# Mutating a minibinder against Methanocaldococcus ferredoxin

The target is ferredoxin from Methanocaldococcus.

Target sequence: MSEDLPIIGKDALGRVIKDWSKKPWWGIDRKKIEWYPKINYDKCIGCGLCFITCANRVVFDWDKEKKKPVVARPYNCVVACTTCKKLCPVDALEFPDKEYMQKIIKENKLLAKAKEILKNHNLI

Starting binder sequence: YDLEEMIMKFQDEFDPFFTIHFVQRMIENLKRLRGMVDEGIRPLIDKVIKMLEALLKKMEKELRKRR

Every structure and binding outcome here is a computational prediction, and none comes from an assay.

## M36F and I41L

With the starting binder as the reference, what do M36F in helix 2 and I41L in helix 3 do?

Prediction: Computed binding goes down sharply, and the mutant cannot be placed reliably. In the reference, binder M36 lies against target A12, L13 and W62, and binder I41 against target I45 and C47. A rigid ring may fit less well than flexible methionine, but either mutation could be responsible.

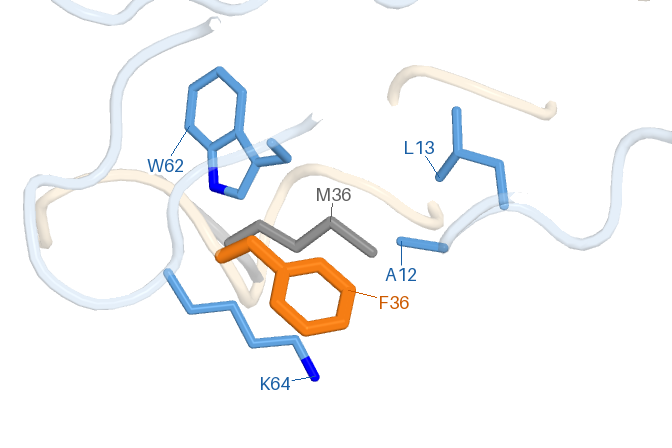
M36F beside target A12, L13, W62 and K64, with the old side chain gray, the new one orange and target residues blue. Only one of the repeated predictions is pictured each time, with dashes for its possible hydrogen bonds; the text goes by what most predictions agree on, which may be fewer bonds.

## K9A, D38M and L44F

How does the binder respond to K9A, D38M and L44F?

Prediction: The set is predicted to be tolerated, and the reference stays. Binder A9 grazes target V78, while M38 trades a salt bridge to target K67 for simple packing. Binder F44 rests on target C47, L49 and P89, making fuller contact than leucine did. As the pose shifts, binder Y1 reaches target I117 and binder V37 leaves target C47. Gains and losses may cancel.

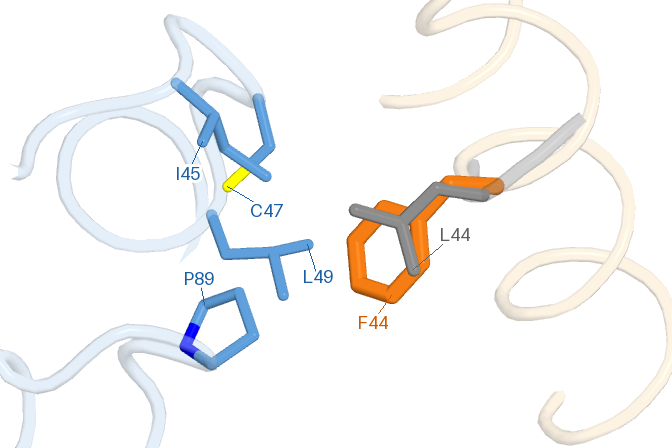
L44F with target I45, C47, L49 and P89.

## L30F, L44T and I45V

What happens when L30F in helix 2 joins L44T and I45V in helix 3?

Prediction: These mutations are predicted to be very damaging, leaving no dependable pose. In the reference, binder L30 meets target I52, binder I45 meets target C47, and binder L44 only skims the surface. Enlarging one side chain while shrinking two may spoil the hydrophobic fit.

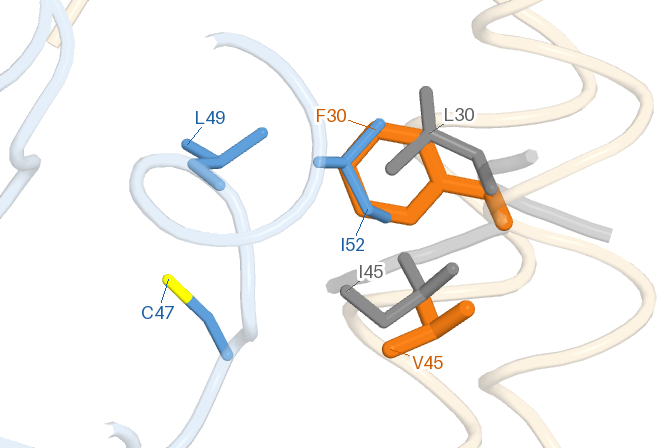
L30F and I45V near target C47, L49 and I52.

## L30I, L33I and I45L

What comes of exchanging leucines and isoleucines through L30I, L33I and I45L?

Prediction: Computed binding goes down. All three binder positions keep their partners, with I30 and L45 adding target L49 and I33 adding target F51. However, the pose shifts and binder N29 loses target L13. Extra contacts need not mean a better fit, and side-chain branching may matter here.

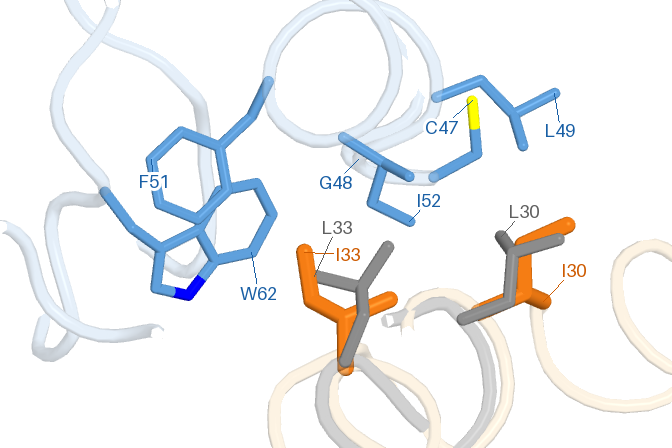
L33I and L30I among target G48, L49, F51, I52 and W62.

## M36H and I45F

How does a mutant carrying M36H and I45F fare?

Prediction: Computed binding goes down steeply, with no trustworthy pose. Histidine puts a polar ring where binder M36 meets the largely nonpolar target A12, L13 and W62. Phenylalanine adds bulk where binder I45 meets target C47. Either could disrupt packing.

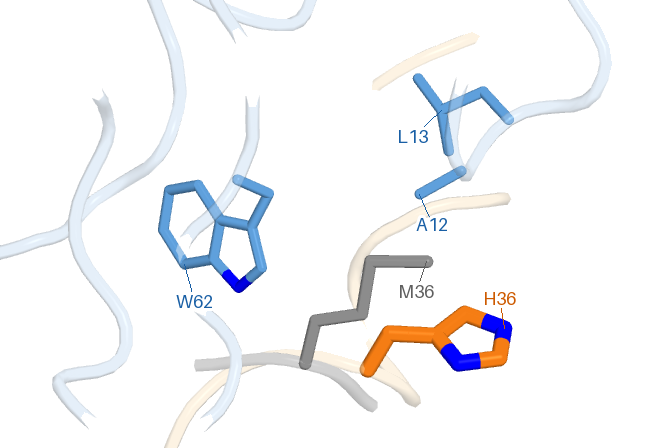
M36H beside target A12, L13 and W62.

## L30A and I41L

What is the effect of pairing L30A with I41L?

Prediction: The pair is predicted to be advantageous, and this mutant becomes the reference. Binder A30 only brushes target I52, while binder L41 keeps target I45 and exchanges C47 for G46. The pose shifts, bringing binder L3 onto target L87 and binder M26 onto target T53. The smaller alanine may let the helices settle differently, though neither mutation is tested alone. Since I41L is compatible with a gain, M36F becomes the likelier cause of the first mutant's loss.

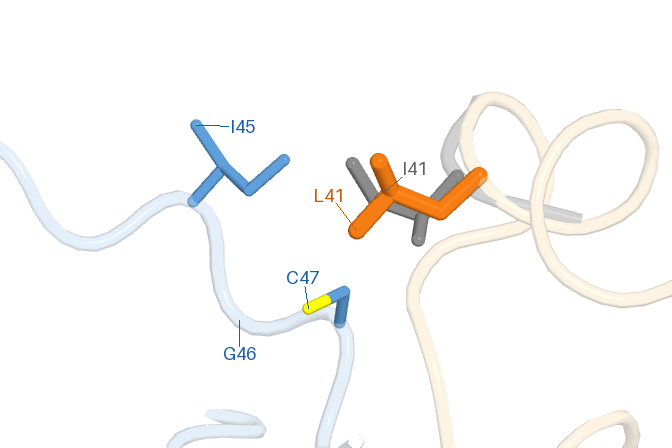
I41L with target I45, G46 and C47.

## R25H, M36H and L41Y

Starting from this reference, what do R25H, M36H and L41Y do?

Prediction: A large loss of binding is predicted, and no reliable pose emerges. Binder R25 has no lasting target contact in the reference, but M36 rests on target W62 and L41 on target I45 and G46. Suspicion therefore falls on the latter two positions.

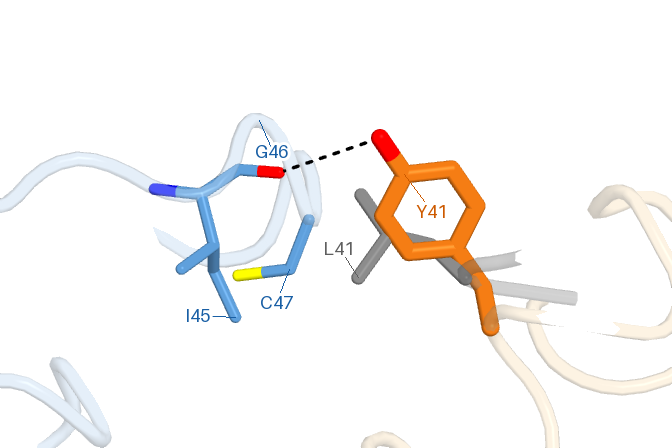
L41Y near target I45, G46 and C47.

## L41Y

What does L41Y do by itself?

Prediction: It is predicted to be severely damaging, and the binder's placement becomes uncertain. Binder L41 sits against target I45 and G46, where glycine leaves the backbone exposed. Tyrosine's long ring and hydroxyl probably do not fit so close a contact. This mutation alone could account for the preceding loss.

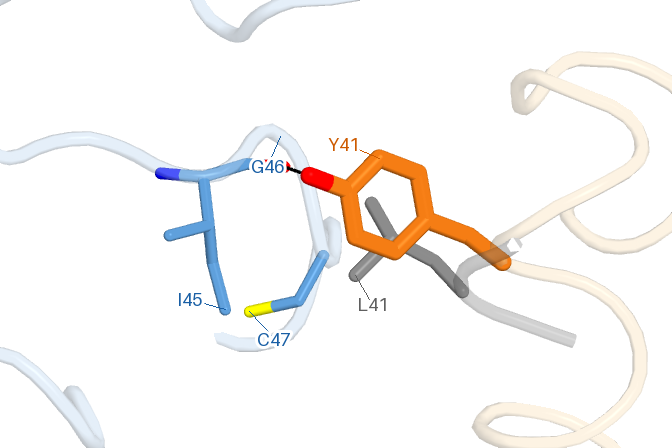
L41Y beside target I45, G46 and C47.

## D2N, N29H and M36Q

What follows from combining D2N near the N-terminus with N29H and M36Q in helix 2?

Prediction: Computed binding goes far down, without a credible pose. Binder D2 has no regular target partner in the reference, whereas N29 touches target L13 and I52, and M36 touches target W62. Histidine may crowd the first site, and glutamine's polar amide may suit tryptophan less well than methionine does.

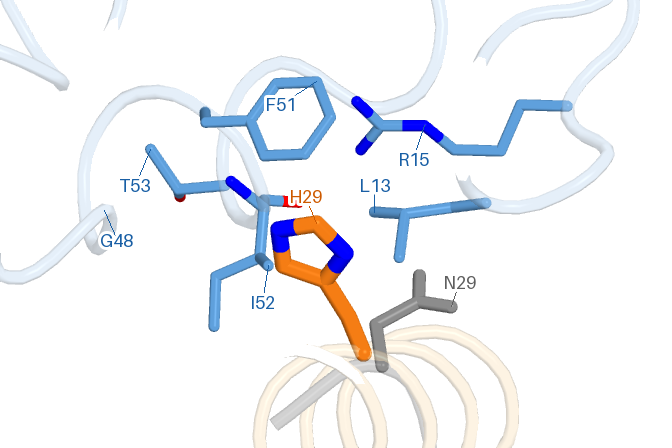
N29H near target L13, F51 and I52, with the mutant overlaid on the reference pose.

## H21E and L41Y

How does L41Y behave alongside H21E in helix 2?

Prediction: The pair is predicted to be damaging. Binder position 21 makes no persistent target contact as either residue. The binder adopts a different pose, with Y41 leaving target I45 and G46 for A12, L13, W62 and K64. The move is consistent with tyrosine fitting poorly at leucine's site.

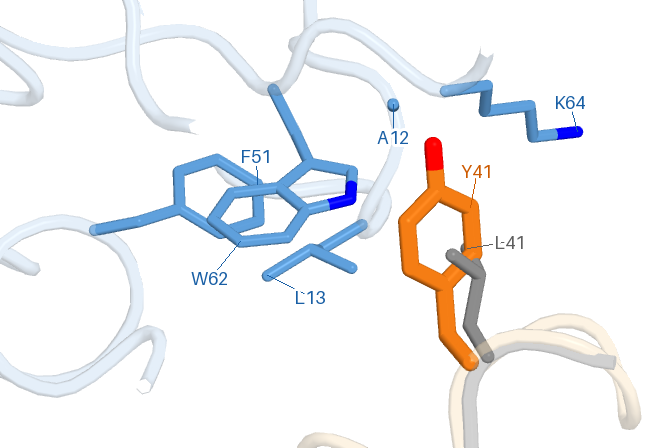
L41Y with target A12, L13, W62 and K64, the reference binder overlaid on the mutant's pose.

## D15P, H21E and R25H

What results from the loop mutation D15P together with H21E and R25H?

Prediction: Computed binding goes up, so all three are carried into the next reference. Binder P15 lies against target T83 and L87, where aspartate had no stable contact. Positions 21 and 25 still have no regular partner. In helix 1, binder M6 gains target P89 and binder F10 gains target L49 and L87, while binder L3 leaves target L87. Proline may stiffen the loop and offer a better nonpolar surface, but its contribution is not isolated.

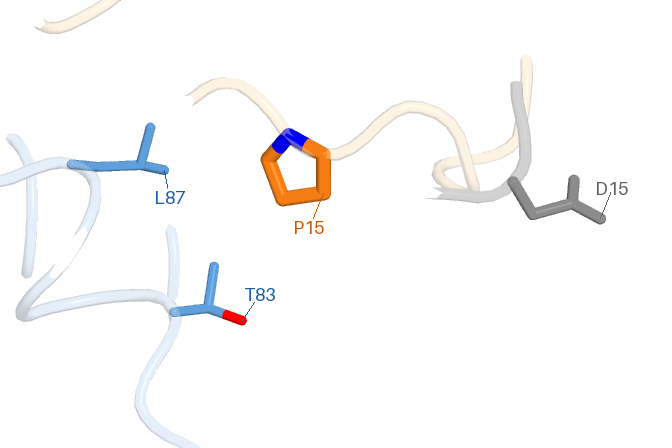
D15P beside target T83 and L87, with the earlier binder overlaid on the mutant's pose.

## F22D

What does F22D in helix 2 do on its own?

Prediction: F22D is predicted to be advantageous and enters the reference. Binder F22 touched target A55, whereas aspartate has no lasting contact, and binder M26 also loses target I52. In exchange, binder F10 reaches target T53 and the salt bridge between binder D38 and target K67 returns. Removing the ring may allow better seating elsewhere, although the contacts do not establish why.

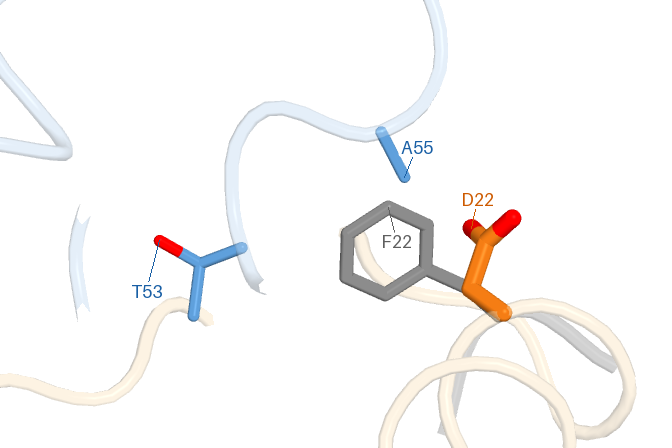
F22D near target T53 and A55.

## L3P, M36H and L41Y

How does this reference respond to L3P, M36H and L41Y?

Prediction: The combination is predicted to be highly damaging and gives no convincing pose. Binder L3 has no regular target contact in the reference, though proline could disturb helix 1. The other mutations alter the binder's contacts with target W62, I45 and G46, and L41Y has already been costly alone.

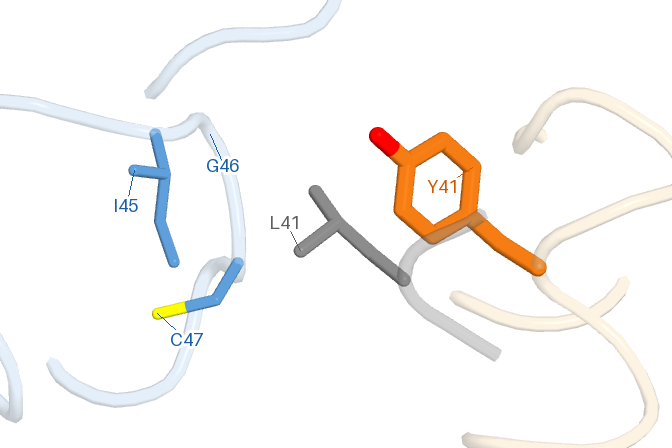
L41Y near target I45, G46 and C47, with the mutant overlaid on the reference pose.

## F14L, M36H and L41Y

What if the loop mutation F14L accompanies M36H and L41Y?

Prediction: Again computed binding goes down heavily, and the pose is unresolved. Binder F14 covers target L87 in the reference, and leucine offers less surface. Any effect of that change is obscured by the mutations at positions 36 and 41.

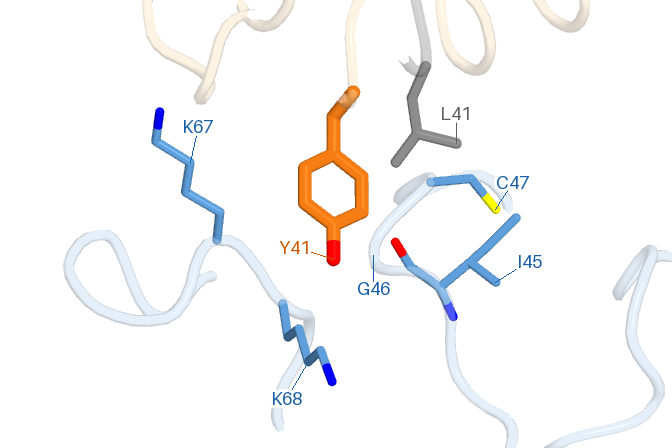
L41Y with target I45, G46, C47, K67 and K68, the mutant overlaid on the reference pose.

## L3P, F17D and F18I

What do L3P and the loop mutations F17D and F18I do together?

Prediction: They are predicted to be strongly damaging. Binder F17 and F18 lightly touch target T83, with F18 also grazing T53, but none of the three new residues holds a contact. Further losses separate binder F10 from target T53, binder F14 from target L87, and binder P15 from target T83. The two rings may support the loop's shape, or proline may unsettle helix 1.

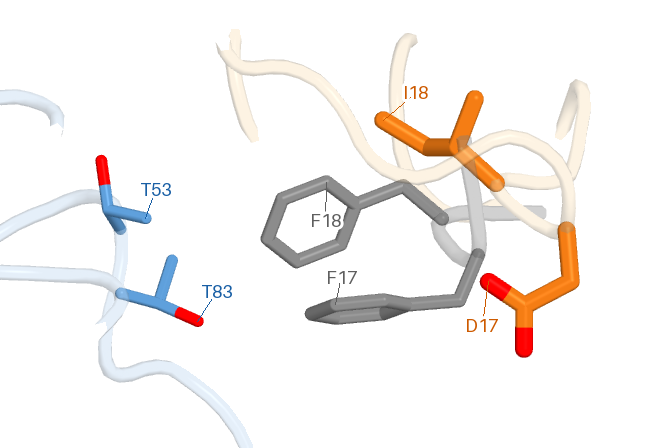
F18I and F17D near target T53 and T83.

## M36H, L41Y and R66H

What is the outcome of M36H and L41Y with R66H near the C-terminus?

Prediction: Computed binding goes down markedly. In a different pose, binder H36 lacks methionine's contact with target W62, and binder Y41 moves onto target A12, L13, W62 and K64. Position 66 has no regular partner before or after. As with H21E and L41Y, tyrosine's new contacts apparently do not compensate for the rearrangement.

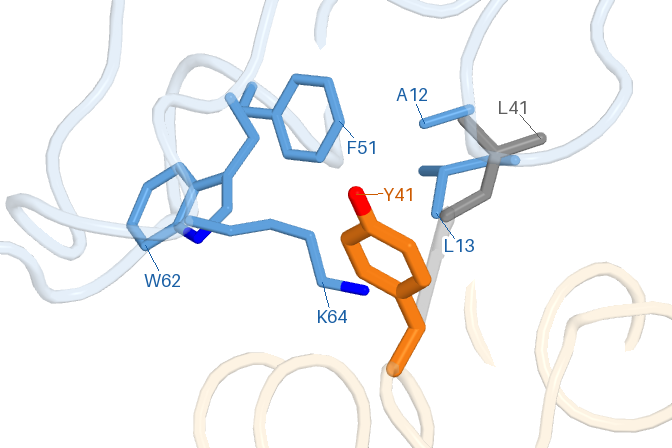
L41Y among target A12, L13, W62 and K64, with the reference binder overlaid on the mutant's pose.

## F10D, P15K and L41G

How does a mutant with F10D, P15K and L41G compare?

Prediction: The predicted damage is large, and no pose is well supported. In the reference, binder F10 covers target L49, T53 and L87, binder P15 meets target T83 and L87, and binder L41 meets target I45 and G46. Two nonpolar contact residues become charged and the third loses its side chain, so each mutation could contribute.

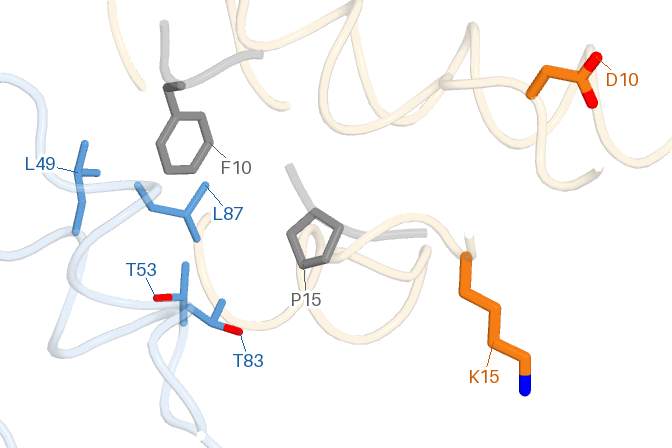
F10D and P15K near target L49, T53, T83 and L87, with the mutant overlaid on the reference pose.

## What this target wants from a binder

The best design carries D15P, H21E, F22D, R25H, L30A and I41L. Its computed binding is far above that of the starting binder, and its interface is predicted with confidence.

Final binder sequence: YDLEEMIMKFQDEFPPFFTIEDVQHMIENAKRLRGMVDEGLRPLIDKVIKMLEALLKKMEKELRKRR

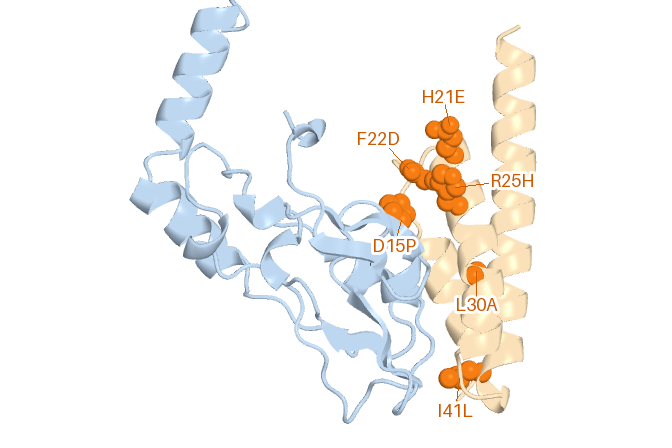
The final complex, with the target pale blue, the binder pale orange and side chains that differ from the start as orange spheres.

The predictions favor a broad, mostly hydrophobic interface. On one side, the binder's nonpolar M6, F10, F14 and P15 cover target I45, L49, T53, T83, L87 and P89. On the other, binder L33, M36 and V37 gather around target W62, with leucine at 41 against target I45 and G46 and binder V48 against target L49. Polar binder residues complete the surface: N29 touches target L13 and I52, R32 hydrogen-bonds to the backbone of target L13, and D38 pairs with target K67, although a mutant lacking that salt bridge is tolerated.

The predictions also favor aspartate over phenylalanine at binder position 22 and, in combination with L41, a small alanine at 30. The clearest thing to avoid is tyrosine at 41. Rings or polar residues at 36, charges at 10 and 15, and replacement of F17 and F18 also accompany large predicted losses, though only alongside other mutations.